# Designing a minibinder against TusC

How can a small protein cover a hydrophobic patch while also satisfying the charged and polar groups around it? That is the problem posed by this largely helical site on TusC, a sulfurtransferase complex subunit from Sessilibacter corallicola, where alanine, leucine, isoleucine and tyrosine lie among aspartates, lysines and serines.

Target sequence: MTPKNLLFVIRQTPYGPLPGKEIVDALLACSAYGQNISILFINDGVFHLSPNQQTQLIKKSSVEKMLSALAIYDIDEIYACEESIALRNITLSGGPLTVTLLDRSKINALMSKQNKLLSF

Starting binder, 72 residues: SYHIVEGIVDYYQKNGRRALGKLLMDQGYSSDQMLIVLEILHEAEKKNEDPTDEEKDLLNEVITEALEEAAQ

Modelled complex:
Amino acid sequence: MTPKNLLFVIRQTPYGPLPGKEIVDALLACSAYGQNISILFINDGVFHLSPNQQTQLIKKSSVEKMLSALAIYDIDEIYACEESIALRNITLSGGPLTVTLLDRSKINALMSKQNKLLSF
Amino acid sequence: SYHIVEGIVDYYQKNGRRALGKLLMDQGYSSDQMLIVLEILHEAEKKNEDPTDEEKDLLNEVITEALEEAAQ
């Protein structure tokens, strides 16, 4: 059976209640069953890419857990909405992930190639 | 639990990350437990080394916890 192409569309900030747990749970499940995973950070989801995560000692680890899952399963197709980053003045230098910036046309192309979109 | 740790390490080495991830999920491990186990074994594989004694102790603790939780 051919693995399915799944795009994780991460729209929500890492600072809310429990959205990081749902993402990590899904990443581990889909990876365990051999699916091909890509990530798109868009809208407030781009705050996952900010280097300022270290200042919240109590709330830490949801981004760190996501990073660990990505590294364990060699998930390297990681994208971010260029417009969302620009609107929020996100600085990618020194951030935790290397991402490919996409404009709207390329985001549409990326989404159209997927068997399934998982929105968070 | 000592034999279970060695069995998990052997299983990972023979079958890889995805197969072990599936096994752990099927056996009811939480995401936190799965990450600990997979991270230790993945890092050991990257270094081409066995897990350290400290890492084996942590594996034993996590596996024992998961198995006890599954028995409830």

The structures here are computed rather than measured, so every effect on binding is a prediction too. The binder meets TusC through helices 2 and 3. Each variant carries one or two swaps in the binder and is compared with the template, the best design so far.

## S31Y

Binder S31, in helix 3, hydrogen-bonds to target D25. What happens with tyrosine there?

Prediction: The swap is expected to hurt and is dropped. The ring lies against target D25, L28 and A29, but the hydrogen bond disappears. A small polar group probably suits this spot better than added bulk.

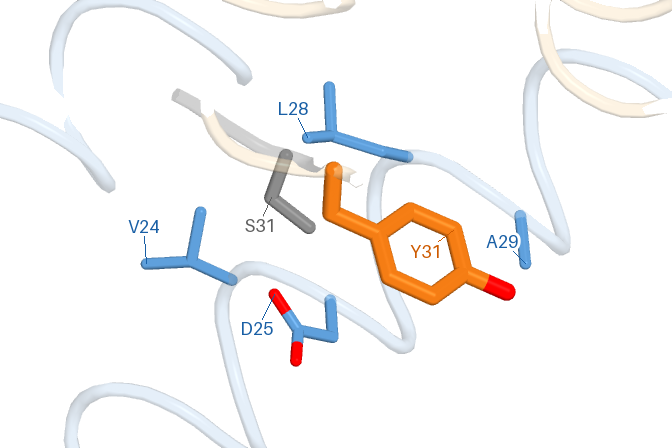
S31Y near target D25, L28 and A29, with the old side chain gray, the new one orange and target residues blue. The close-ups each come from a single predicted structure, whose polar contacts are dashed; a bond that most other predictions lack is treated as absent in the text.

## L35Y

In helix 3, binder L35 rests against target L28, K65 and A69. How does tyrosine compare?

Prediction: Little change is expected, and the template stays. Y35 touches target K65 and hydrogen-bonds to target S68, while binder D32 moves its salt bridge from target K65 to K21. The new bond may offset the lost hydrophobic contacts.

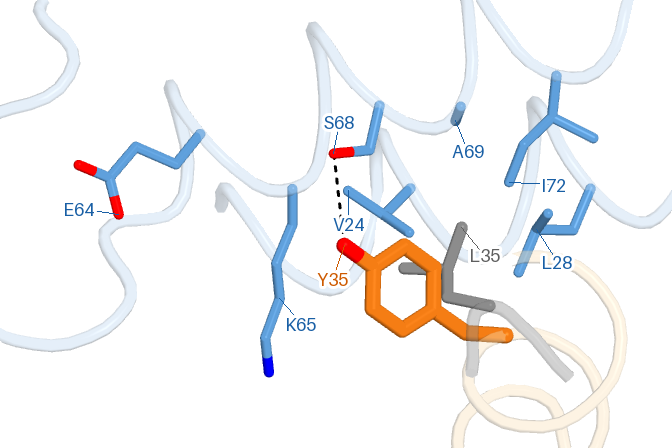
L35Y beside target L28, K65, S68 and A69.

## H42Q

Binder H42, farther along helix 3, touches target I72. What does glutamine do here?

Prediction: It should make little difference, so histidine stays. Q42 keeps the contact and adds a hydrogen bond to the backbone of target I72, which perhaps only replaces a bond to water.

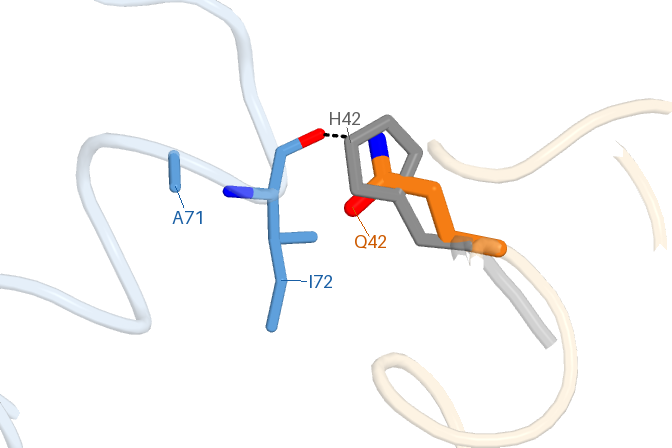
H42Q beside target A71 and I72.

## G21R and M25W

In binder helix 2, G21 grazes target A32 and Y73, and M25 sits against target A29. What if they become arginine and tryptophan?

Prediction: The pair is expected to hurt badly and is discarded. No reliable bound arrangement emerges, so contacts cannot explain the result. Crowding is plausible, but neither swap can be singled out.

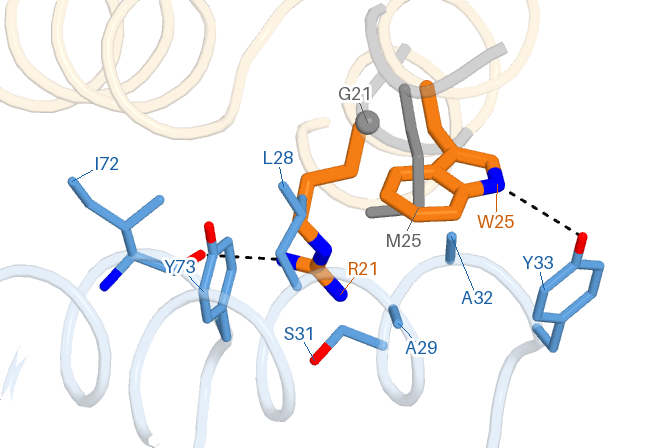
G21R and M25W near target A29, A32, Y33 and Y73.

## R17K

Binder R17, in helix 2, touches target I72, hydrogen-bonds to its backbone and forms a salt bridge with target D74. How does lysine fare?

Prediction: Lysine is expected to help, and R17K enters the template. K17 keeps those interactions, adds contact with target Y73 and hydrogen-bonds to that residue through its own backbone. The slimmer side chain may settle in better while preserving the charge pair.

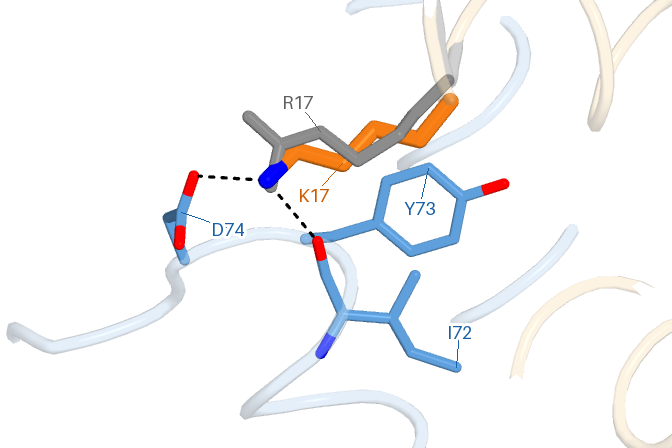
R17K with target I72, Y73 and D74.

## L38F

Binder L38, in helix 3, nestles against target I72 and Y73. What follows from a swap to phenylalanine?

Prediction: This is expected to hurt greatly, so leucine stays. F38 touches only target I72. Binder K17 loses its backbone bond to target Y73, and binder E39 loses the contact and hydrogen bond it makes with target S68 in the template. The rigid ring probably fits poorly and unsettles its neighbors.

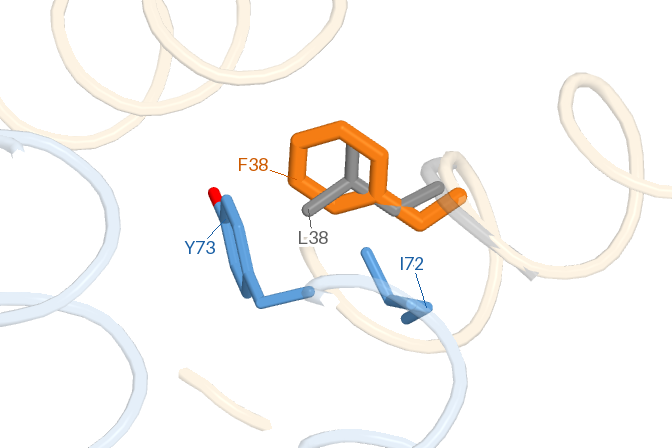
L38F beside target I72 and Y73.

## K22E and L38W

In the template, K22 of helix 2 touches target Y33, while L38 meets target I72 and Y73. What do glutamate at 22 and tryptophan at 38 do together?

Prediction: They are expected to hurt severely, and neither is kept. The variant cannot be placed on TusC with confidence. The reversed charge, the large ring or both could be responsible.

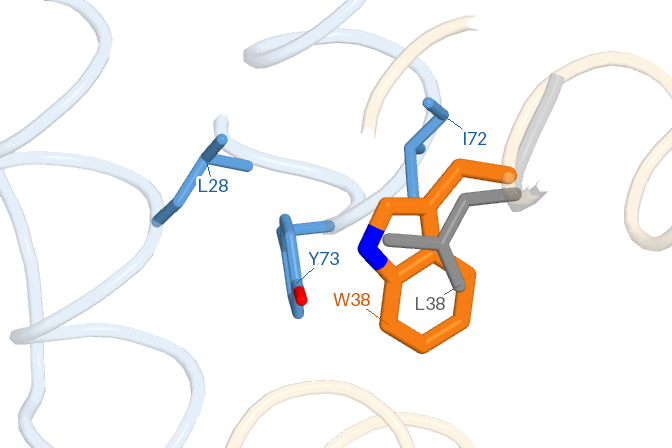
L38W near target L28, I72 and Y73.

## L35F and L38A

Binder L35 contacts target L28, K65 and A69, and binder L38 contacts target I72 and Y73. What if the first grows to phenylalanine and the second shrinks to alanine?

Prediction: The combination is expected to hurt a great deal and is set aside. F35 meets target L28, K65 and S68, while A38 hardly reaches its partners. Binder K17, R18 and D32 also lose or exchange polar bonds. A gap at position 38 is a likely contributor, though this variant does not separate the swaps.

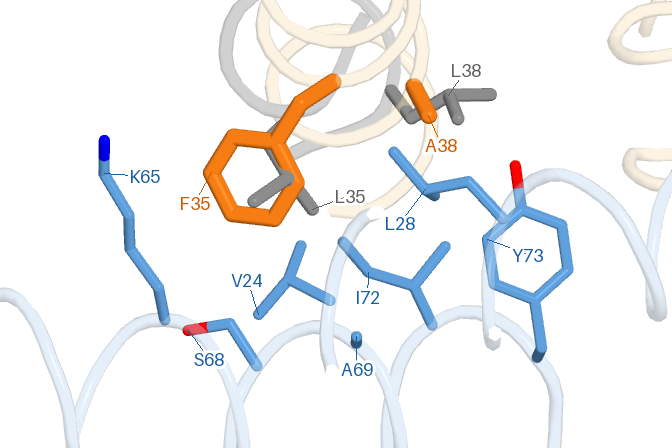
L35F and L38A with target L28, K65, S68, I72 and Y73.

## E39Q

Binder E39, in helix 3, lies against target S68 and hydrogen-bonds to it. What happens when glutamine removes the charge?

Prediction: Binding is expected to stay about level, leaving the template as it is. Q39 makes less contact but retains the hydrogen bond, which needs no negative charge.

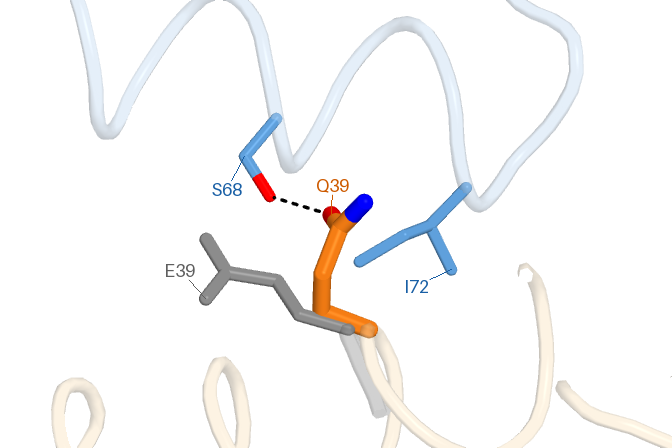
E39Q near target S68 and I72.

## R18L

Binder R18, in helix 2, leans on target Y73 and hydrogen-bonds to the backbone of target S31. How does leucine perform?

Prediction: Leucine is expected to hurt, and arginine remains. L18 still touches target Y73, but its side chain cannot donate a hydrogen bond. Losing that link to the target backbone is the likely cost.

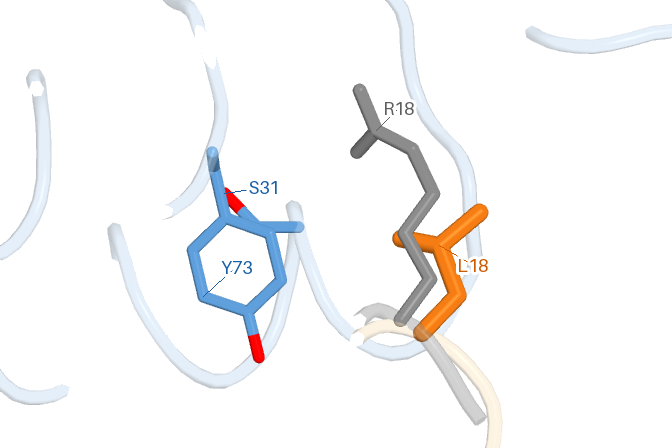
R18L with target S31 and Y73.

## L38V

What if binder L38, in contact with target I72 and Y73, becomes valine?

Prediction: Though just one carbon smaller, valine is expected to hurt sharply and is not adopted. V38 scarcely reaches either partner. Binder K17 loses its backbone bond to target Y73, and binder L35 loses contact with target A69. Since larger and smaller residues both fare poorly, this position seems to need leucine's particular reach and shape.

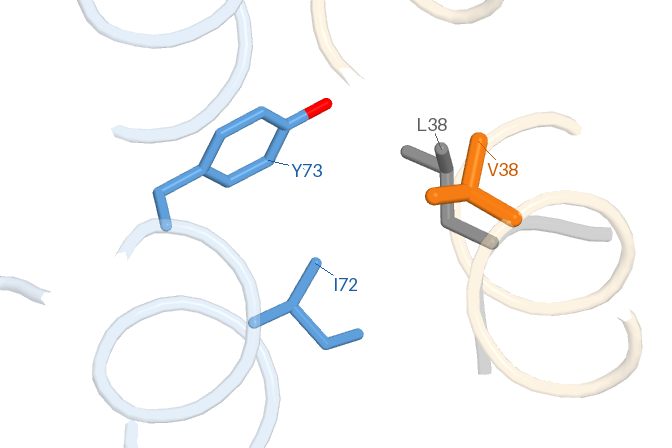
L38V beside target I72 and Y73.

## H42W

Binder H42 touches only target I72. What comes of the larger ring of tryptophan?

Prediction: It is expected neither to help nor to hurt appreciably, so the template stands. W42 covers target A71 as well as I72. With glutamine also neutral, the position appears tolerant.

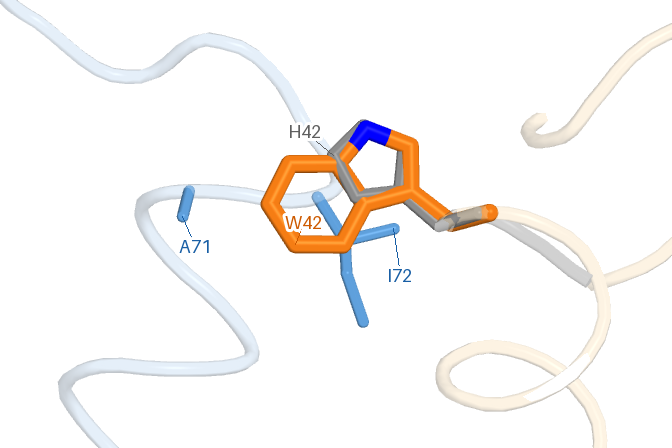
H42W near target A71 and I72.

## E39R

Binder E39 touches and hydrogen-bonds to target S68. What if arginine reverses its charge?

Prediction: No real change is expected, and glutamate stays. R39 only brushes target S68 and I72, suggesting that the lost hydrogen bond contributes little.

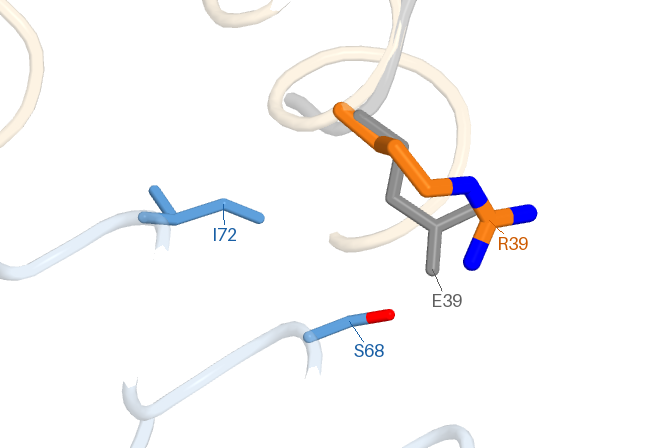
E39R beside target S68 and I72.

## S31R and E39D

Binder S31 hydrogen-bonds to target D25, and binder E39 to target S68. How do arginine at 31 and aspartate at 39 fare together?

Prediction: These swaps are expected to hurt heavily and are left behind. No dependable complex emerges to show why. Earlier variants hint that bulk at 31 matters more than a change at 39, but neither swap is tested alone.

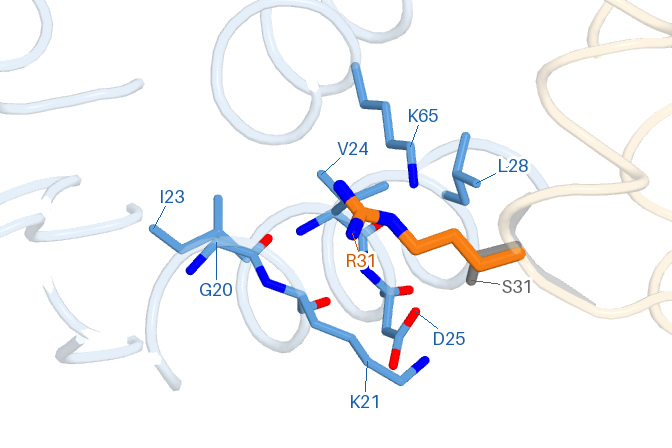
S31R, with the variant laid onto the earlier design's pose, near target K21, V24, D25 and L28.

## K17E

Binder K17 touches and hydrogen-bonds to target I72 and Y73, and pairs with target D74. What does glutamate do in its place?

Prediction: The reversal is expected to hurt, so lysine is retained. E17 still touches target I72 and Y73, but the hydrogen bonds and salt bridge vanish. Its carboxylate probably also repels target D74.

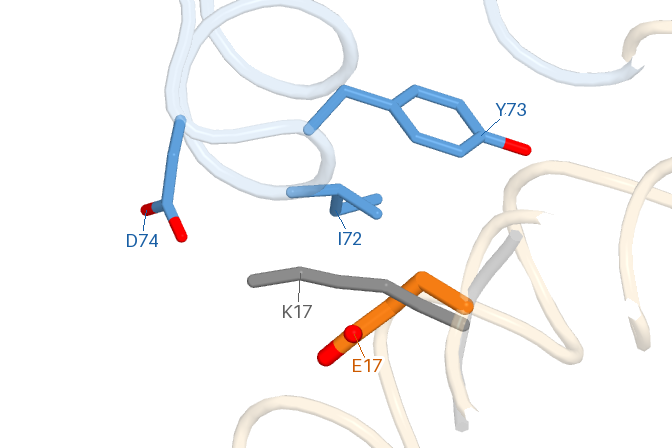
K17E with target I72, Y73 and D74.

## K22R

Binder K22 rests on target Y33. How does arginine compare?

Prediction: Arginine is expected to help, and K22R joins R17K in the template. R22 touches target A32 and Y33 and hydrogen-bonds to the backbone of A32, which binder R18 now contacts too. The longer side chain likely brings a donor within reach of that backbone.

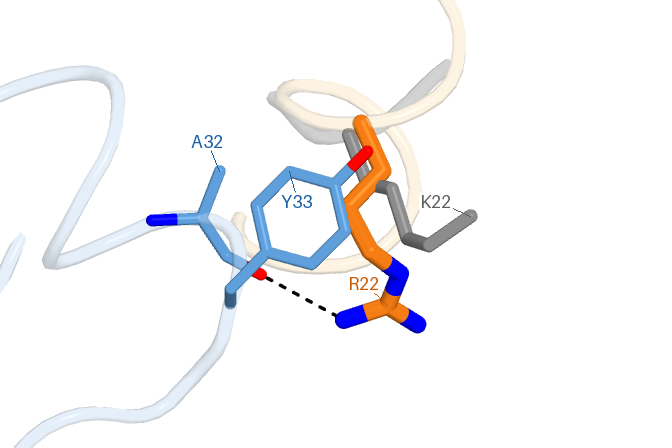
K22R beside target A32 and Y33.

## M25I and M34Q

In the template, M25 of helix 2 touches target A29 and Y33, and M34 of helix 3 touches target L28. What if they become isoleucine and glutamine?

Prediction: Together they are expected to help, and both are kept. I25 retains contact with target A29 but not Y33, Q34 still meets target L28, and binder K17 loses its backbone bond to target Y73. These contacts do not explain the gain, and neither swap can take the credit alone.

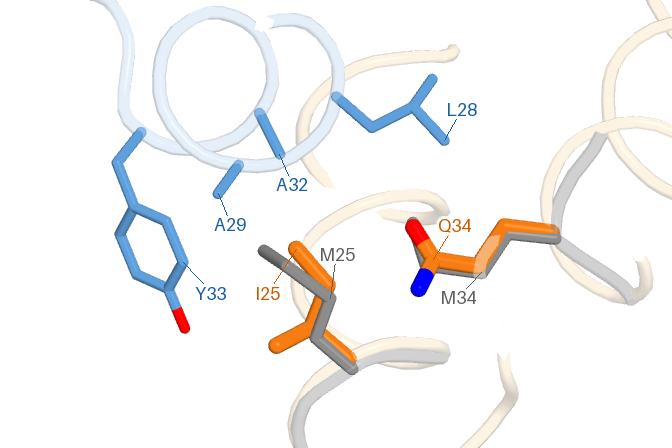
M25I and M34Q near target L28, A29, A32 and Y33.

## What does TusC want from a binder?

The best design carries R17K, K22R, M25I and M34Q. It is predicted to bind far better than the start, with a confidently modeled interface.

Final sequence: SYHIVEGIVDYYQKNGKRALGRLLIDQGYSSDQQLIVLEILHEAEKKNEDPTDEEKDLLNEVITEALEEAAQ

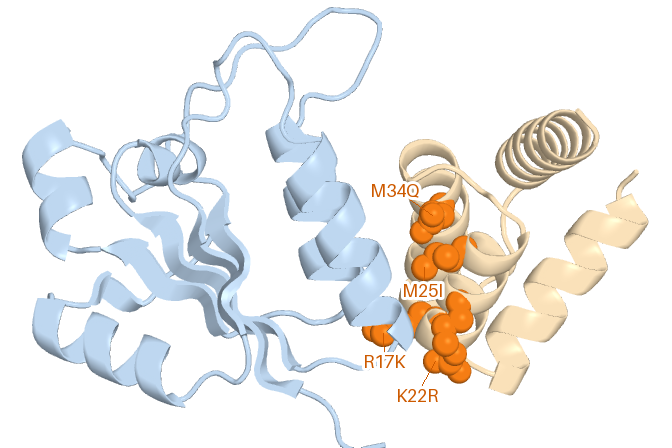
The final complex, with TusC pale blue, the binder pale orange and side chains that differ from the start as orange spheres.

The predictions favor a closely fitted hydrophobic contact, above all leucine at binder position 38 against target I72 and Y73. Binder position 35 accepts leucine or tyrosine, and I25 and Q34 are favored as a pair against target A29 and L28.

Along helix 2, they favor positive side chains that hydrogen-bond to the target backbone: lysine at 17, which also pairs with target D74, and arginine at 18 and 22. On helix 3, a small serine at 31 suits target D25, while positions 39 and 42 tolerate each single swap tried.

The predictions argue against enlarging or shrinking binder L38, adding bulk at 31 or at 21 and 25 together, placing a negative charge at 17, and removing the hydrogen-bond donor at 18.